Student: The target is the damage-inducible protein DinB from Alphaproteobacteria: MLLAADHVRLLARYNAWQNAQVMRAVDGVSLKLLTEDHGAFFGSILGTLNHILWADRLWLHRFGAKVATPEGSMEASTTLTPTGAAWSAERFATDGALRLWARDLHSIDLTGDLRWFSAVKGAEVSRPMALCVTHFFNHQTHHRGQVHAMLTRAGLPAPVTDLVFMPEEAQ

The starting design is a 69-residue minibinder: MNEKLFEEMYEVLKKVLIKYFGFNDKQIKEFEKEYKERFKKYEEIEDKDLLYSIMNDAAYDILEKILDQ

In silico complex, binder last:
Amino acid sequence: MLLAADHVRLLARYNAWQNAQVMRAVDGVSLKLLTEDHGAFFGSILGTLNHILWADRLWLHRFGAKVATPEGSMEASTTLTPTGAAWSAERFATDGALRLWARDLHSIDLTGDLRWFSAVKGAEVSRPMALCVTHFFNHQTHHRGQVHAMLTRAGLPAPVTDLVFMPEEAQ
Amino acid sequence: MNEKLFEEMYEVLKKVLIKYFGFNDKQIKEFEKEYKERFKKYEEIEDKDLLYSIMNDAAYDILEKILDQ
């Protein structure tokens, strides 16, 4: 298998639901606390959130969504935005672009290959589109798990993560 | 309507719509009208996390509608 477009739309909605909870959790939290090194792979809450945002923009650009490539390298990804408020604004915009891309996606678009130029390899690479999209959401969830742990360790509210509790769409 | 809570939710969102989505005055007026109607429908919900989730979904739905015009 094969990834159905409706499944991608569900995951895009779940992603936005999770990020909205994180936006609330970090709202008004000091930059010192958000940048404090908790020993996570990318160090801090904000650093990890920035890395996810950086990677999401890179992948969304490759998918053909209306998203510019992110500034800077992977090494600098942890500083993509300077504050929790800046992160929240840029995350909201990126999630909007993701939802629009997913809304217009057809399942046939997921059966072929994705091609992009790899600066690391100095050449075009080709990988199954479904693999790339699966990695995209898996990568988000992996690092949001690290954020969830840091939020709870810091005594901040953490997201409700179980997808089965995601509210139905409001009319 | 709880105008303070509405302004807290909408103020940042309005800036994002202008900066990142390029909304003009007409689009902002339309967005605000629909967003406020959704807020009035749900503002009495005691679970603020649920209210925030509903309004976030509404924001994206209205955004998508306006961008399709």

How does it sit?

Tutor: Every structure and binding effect here is computed, not measured. The binder's first and third helices lie against a helical face of DinB. Binder Leu13, Val16, Ala59 and Tyr60 surround target Phe92, while Tyr20 and Phe21 cover target Ala93. Acidic side chains along the third helix pair with target arginines: Asp49 with Arg24, Asp57 with Arg13 and Arg99, Asp61 and Glu64 with Arg99, and Asp68 with Arg103. This design is the incumbent, the best so far, on which swaps are made.

Student: What happens with the binder swaps D57P and Y60F?

Tutor: Predicted binding is weaker, so the incumbent stays. Binder Pro57 touches target Glu169 and Ala170 but gives up the salt bridges to Arg13 and Arg99, and proline may also strain the helix. Phe60 keeps the tyrosine's packing without its hydrogen bond to the backbone of target Phe92. Either swap could be responsible.

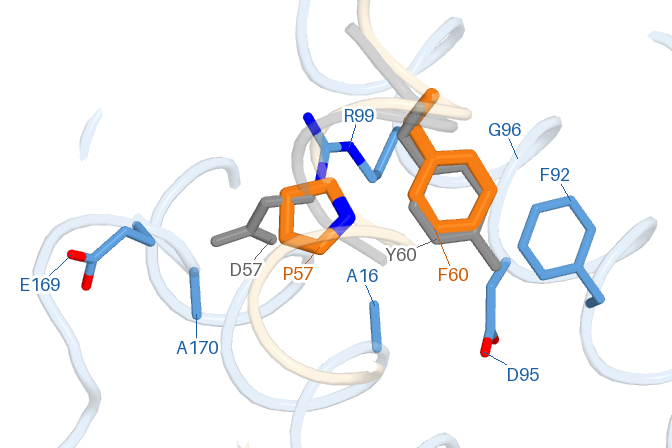
Y60F and D57P near target Phe92, Arg99, Glu169 and Ala170, with old side chains gray, new ones orange and target residues blue. The close-ups each come from a single predicted structure, whose polar contacts are dashed; a bond that most other predictions lack is treated as absent in the text.

Student: And R38A, Y60Q, E64Q and D68E together?

Tutor: The modelled interaction gets much weaker, and the binder cannot be placed reliably. The swaps remove its ring beside target Phe92 and a charge that paired with Arg99, both plausible costs. They also lengthen the acid facing target Arg103 and trim binder Arg38, which had no consistent contact.

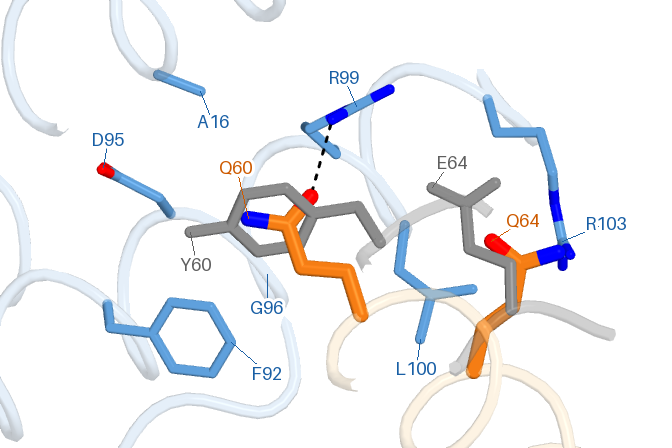
Y60Q and E64Q beside target Phe92, Arg99, Leu100 and Arg103.

Student: The next step combines Y42L, Y52E, D57E and E64M. How does it fare?

Tutor: Predicted binding is far weaker, with no trustworthy arrangement to inspect. In the incumbent, Tyr42 meets target Ala170, Tyr52 lies against Arg24, and both acids pair with Arg99. Glu57 preserves its charge, so the lost rings or the uncharged Met64 seem likelier causes.

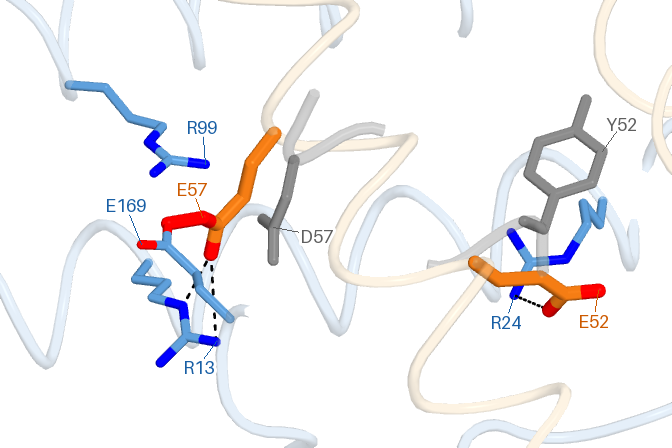
D57E and Y52E with target Arg13, Arg24, Arg99 and Glu169.

Student: What about Y42N with Y60I?

Tutor: That pair makes the modelled interaction much weaker and leaves the pose uncertain. Binder Tyr60 spanned target Phe92, Asp95, Gly96 and Arg99, a surface that branched isoleucine may cover less well than a flat ring. Losing Tyr42 from the binder's second helix could also contribute.

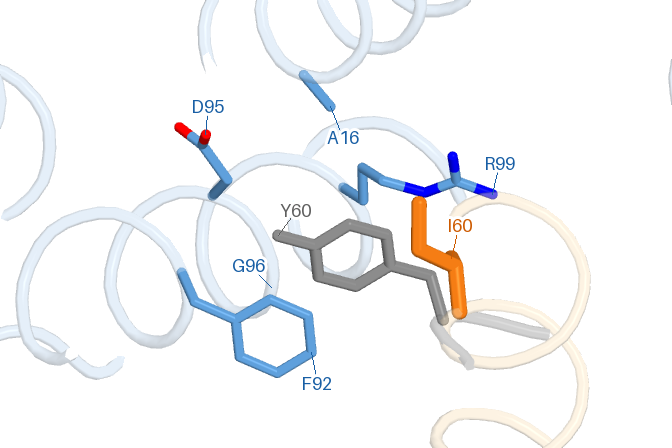
Y60I laid onto the earlier design's pose, near target Phe92, Asp95, Gly96 and Arg99.

Student: How do L50I and Y52V compare with the incumbent?

Tutor: Predicted binding is much weaker. Binder Ile50 loses the leucine's contact with target Pro167, while Val52 still reaches Arg24. Those modest changes hardly explain so large a drop. Both new side chains branch near the backbone, which may destabilize the third helix.

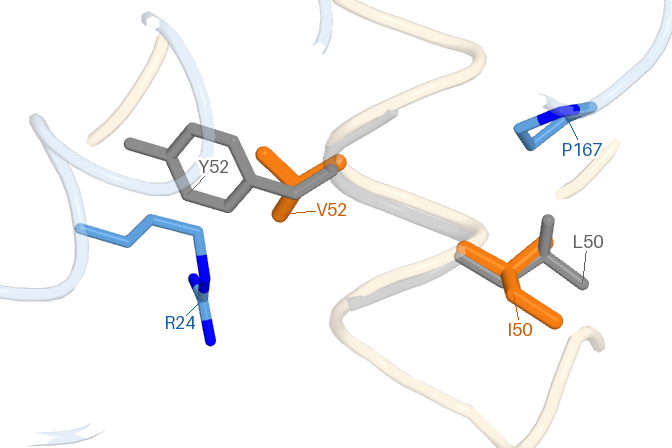
Y52V and L50I beside target Arg24 and Pro167.

Student: What comes of V16I, R38A, Y60F and Q69E?

Tutor: A far weaker modelled interaction, without a dependable pose, so the starting design remains the incumbent. Binder Val16 and Tyr60 both bordered target Phe92; one gains bulk and the other loses its hydroxyl. Arg38 and Gln69 had no regular target partner, but indirect effects are possible.

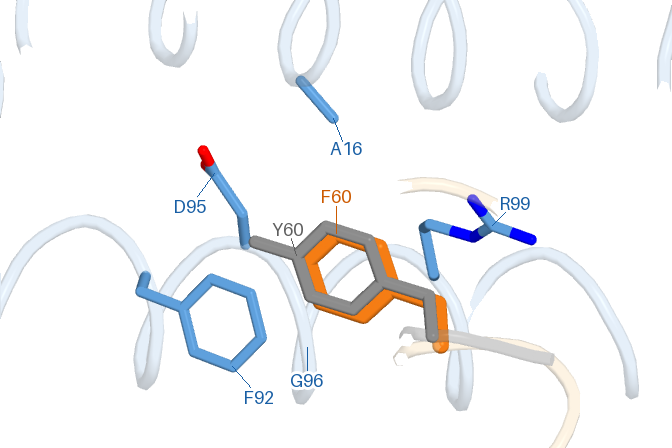
Y60F among target Ala16, Phe92, Asp95, Gly96 and Arg99.

Student: And Y20L with S53D?

Tutor: Predicted binding is about the same, and neither swap is kept. Binder Leu20 stays against target Glu90 and Ala93 and reaches Ala89, but loses the hydrogen bond to Glu90. Asp53 exchanges the serine's contact with target Pro167 for a hydrogen bond to Trp17 and a salt bridge with Arg24. Gains and losses may cancel.

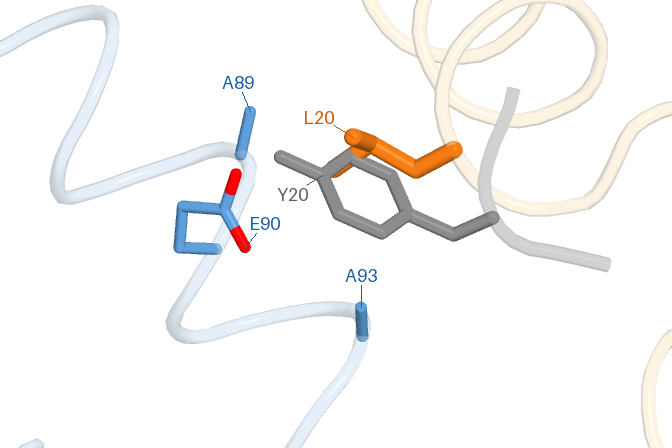
Y20L next to target Ala89, Glu90 and Ala93.

Student: What do L17F and S53L do?

Tutor: The modelled interaction gets stronger, and this becomes the incumbent. Binder Leu17 had no lasting target contact, whereas Phe17 reaches from the first helix to target Phe92. Leu53 lies against target Ala20 and Gln21 rather than Pro167. Both plausibly bury more nonpolar surface, outweighing lost contacts such as that of binder Val16 with Phe92, though their shares cannot be separated.

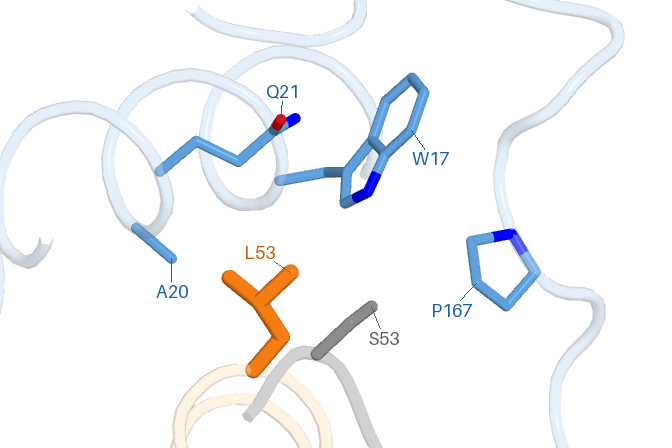
S53L with target Trp17, Ala20, Gln21 and Pro167.

Student: Next come L13R, F17R, Y52I and D57R. What is the result?

Tutor: Predicted binding is far weaker, and no clear placement emerges. Arginines replace the nonpolar binder residues Leu13 and Phe17 beside target Phe92, while Arg57 puts a positive charge where an acid paired with target Arg99. Buried charge and repulsion are reasonable suspects, as is losing the ring against target Met23 and Arg24.

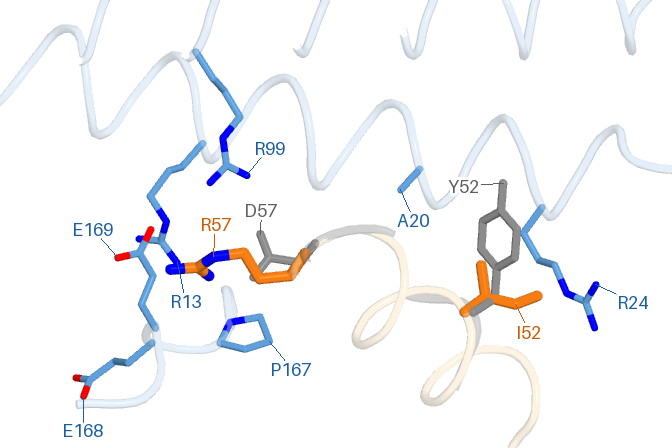
Y52I and D57R laid onto the earlier design's pose, near target Arg13, Ala20, Arg24 and Arg99.

Student: How about K48I and Y60H?

Tutor: Predicted binding is stronger, so both are carried forward. Binder Ile48 only grazes target Arg24, as the lysine did. The smaller ring of His60 retains target Phe92, Asp95 and Arg99 but leaves Ala16 and Gly96, and binder Tyr20 loses its hold on target Glu90. The contacts do not explain the improvement.

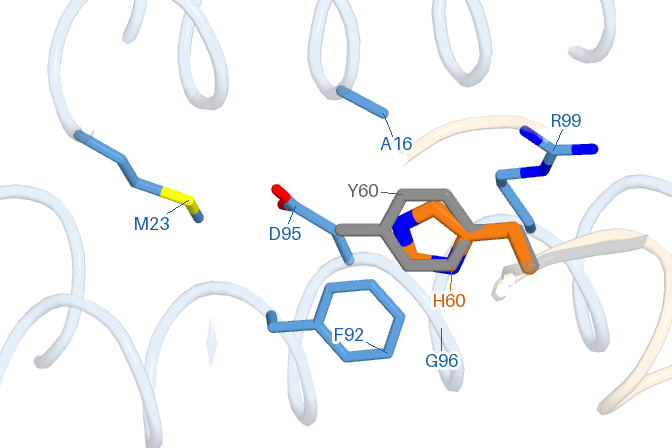
Y60H among target Ala16, Phe92, Asp95, Gly96 and Arg99.

Student: What follows from L13V and H60F?

Tutor: The modelled interaction is essentially unchanged, and the incumbent stands. Binder Val13 still meets target Phe92, and Phe60 adds Ala16 and Gly96 to the histidine's partners. Elsewhere some packing is gained, but binder Asp68 loses its salt bridge with target Arg103. Position 60 appears to accept different rings.

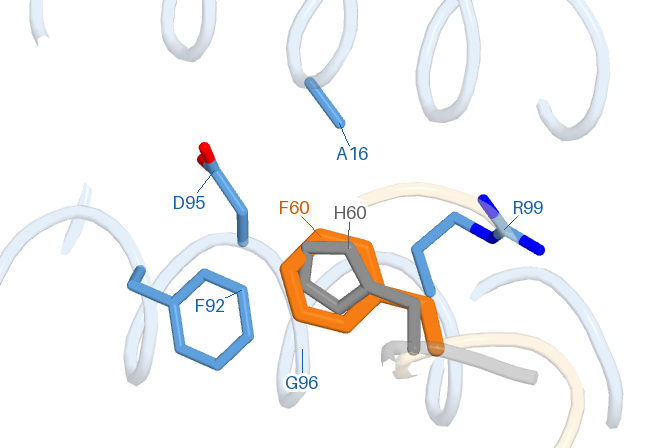
H60F beside target Ala16, Phe92, Asp95, Gly96 and Arg99.

Student: And the step with R38I, Y42F, H60N and D68Y?

Tutor: It gives much weaker predicted binding and an unresolved pose. Binder Asn60 lacks the ring that met target Phe92, and Tyr68 lacks the charge that paired with Arg103. In the second helix, Arg38 had touched target Gln171, and Tyr42 had skimmed that same end of the target. No single cause can be picked out.

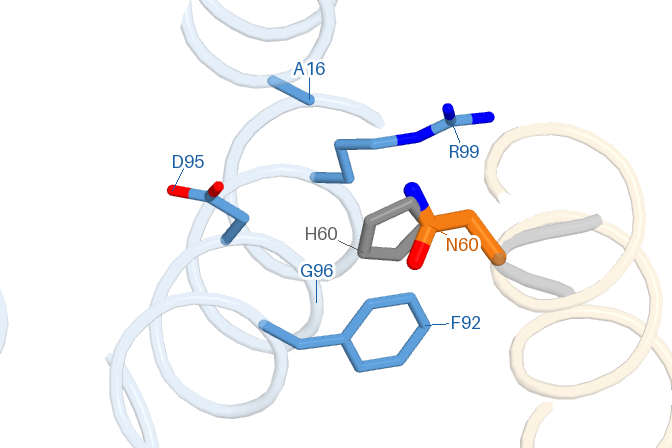
H60N laid onto the earlier design's pose, near target Phe92, Asp95 and Arg99.

Student: What happens with L53F, N56A, D57A and D68S?

Tutor: The modelled interaction gets far weaker, and the new contacts are too uncertain to read. Binder Asp57 and Asp68 had supplied salt bridges to target Arg13, Arg99 and Arg103, which alanine and serine cannot make. Ala56 shortens a side chain that met target Ala20 and Phe92, and Phe53 may crowd the leucine's spot by Ala20 and Gln21.

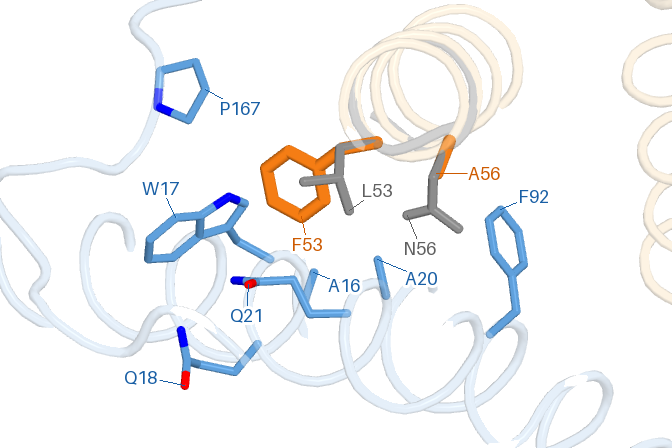
L53F and N56A laid onto the earlier design's pose, near target Trp17, Ala20, Gln21 and Phe92.

Student: How does D49P with I54M fare?

Tutor: Predicted binding is much weaker. Binder Asp49 formed a salt bridge with target Arg24, which Pro49 merely brushes. Neither isoleucine nor methionine at 54 engages the target consistently here. The lost charge pair is a plausible cause, though either swap might also disturb the binder's fold.

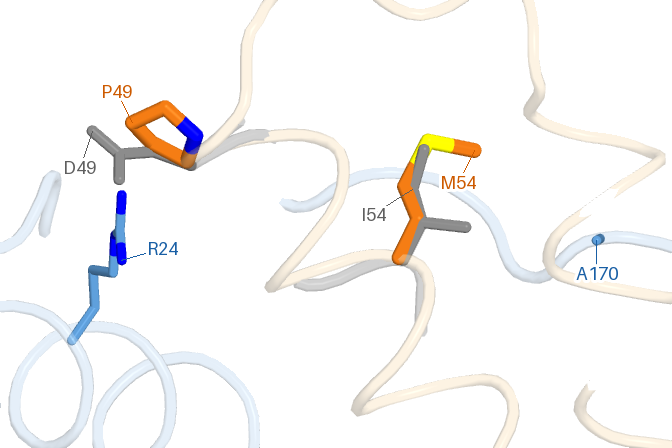
D49P and I54M with target Arg24 and Ala170.

Student: What about Y20F, I48Q, Y52F and D57E?

Tutor: With these the modelled interaction gets stronger, and all four enter the incumbent. Binder Phe20 touches target Glu90 as well as Ala93, Phe52 keeps the tyrosine's place against Ala20, Met23 and Arg24, and Gln48 remains marginal. Glu57 holds the salt bridge to target Arg99 and loses the one to Arg13, but it no longer sits close to the target's negatively charged Glu169. Less repulsion may help, although no swap is tested alone.

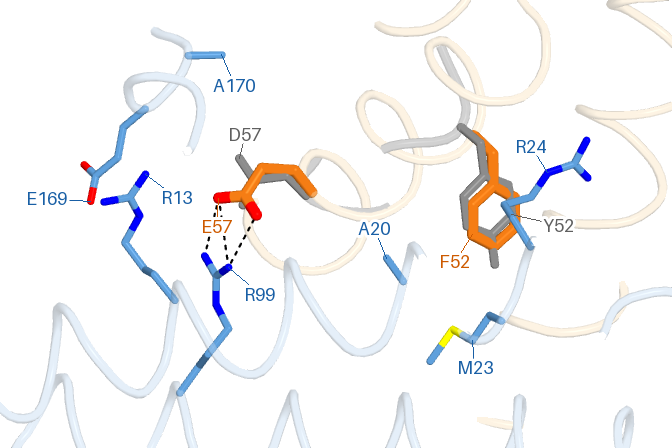
Y52F and D57E with target Arg13, Met23, Arg24, Arg99 and Glu169.

Student: And V16I with R38A?

Tutor: Predicted binding is far weaker. Binder Ile16 keeps target Ala89 but trades Ala93 for Phe92, and binder Phe52 loses target Met23. Position 38 has no stable target contact before or after. Extra bulk may shift the fit, or Arg38 may support the binder itself; the contacts leave this open.

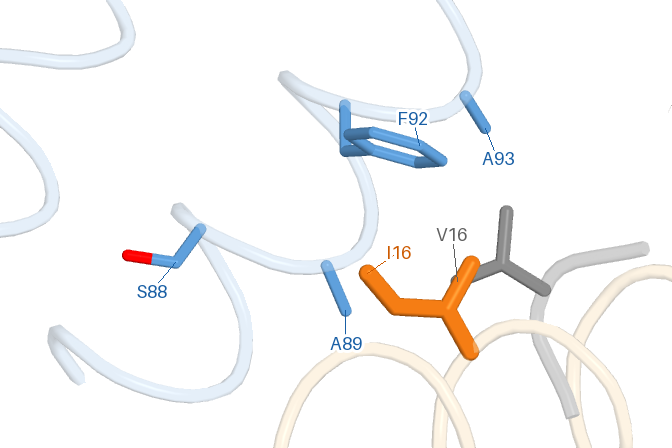
V16I beside target Ser88, Ala89, Phe92 and Ala93.

Student: What do F21E, Q48A, F52L and E64R give?

Tutor: The modelled interaction gets much weaker, with no reliable placement, so none is kept. Binder Glu21 brings a charge where a ring covered target Ala93 and Gly96, and Arg64 reverses the charge facing Arg99. Both look unfavorable, and Leu52 also gives up the ring against target Met23 and Arg24.

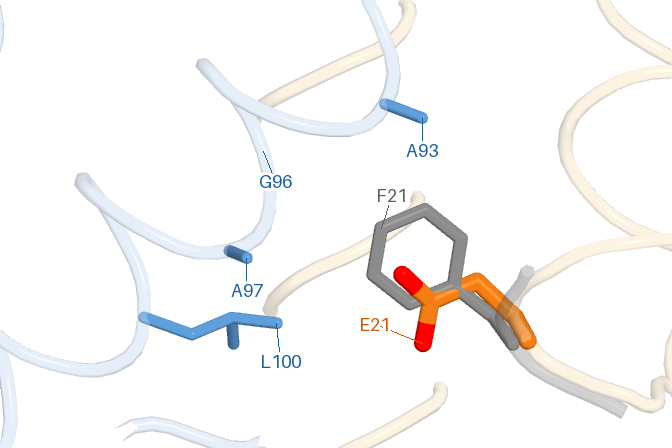
F21E laid onto the earlier design's pose, near target Ala93, Gly96, Ala97 and Leu100.

Student: Which design is best overall?

Tutor: The incumbent carrying L17F, Y20F, K48Q, Y52F, S53L, D57E and Y60H. Its predicted binding is far stronger than the starting design's, and its interface is modelled with confidence.

Its sequence is: MNEKLFEEMYEVLKKVFIKFFGFNDKQIKEFEKEYKERFKKYEEIEDQDLLFLIMNEAAHDILEKILDQ

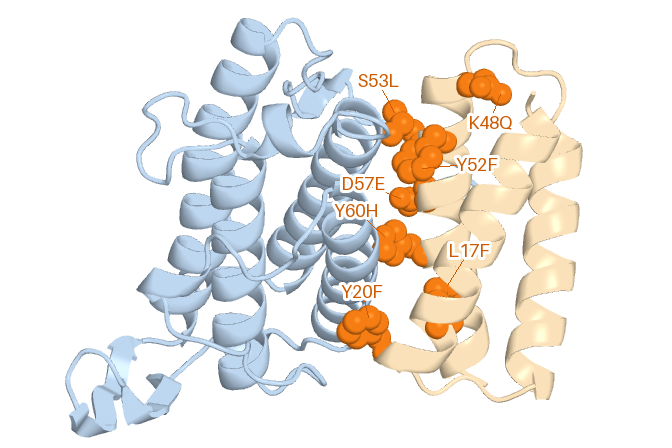
The whole final complex, with the target pale blue, the binder pale orange and side chains that differ from the start as orange spheres.

Student: So what does this target want from a binder?

Tutor: The swaps came in groups, so each preference is an inference. The predictions favor a nonpolar first-helix face, with binder Leu13 and Phe17 against target Phe92, and Val16, Phe20 and Phe21 around Ala93. On the third helix they favor an aromatic ring at 52 against target Met23 and Arg24, leucine at 53 by Ala20 and Gln21, and a flat ring such as histidine at 60 beside Phe92. They also favor acids at binder position 49, facing target Arg24, and at 57, 61 and 64, around Arg99.

They argue against putting charges on the nonpolar face, removing or reversing those acids, losing the rings at 52 and 60, and placing proline in the third helix. Binder Val16 and Arg38 also deserve caution: every step that replaces either has much weaker predicted binding, even though Arg38 seldom meets the target.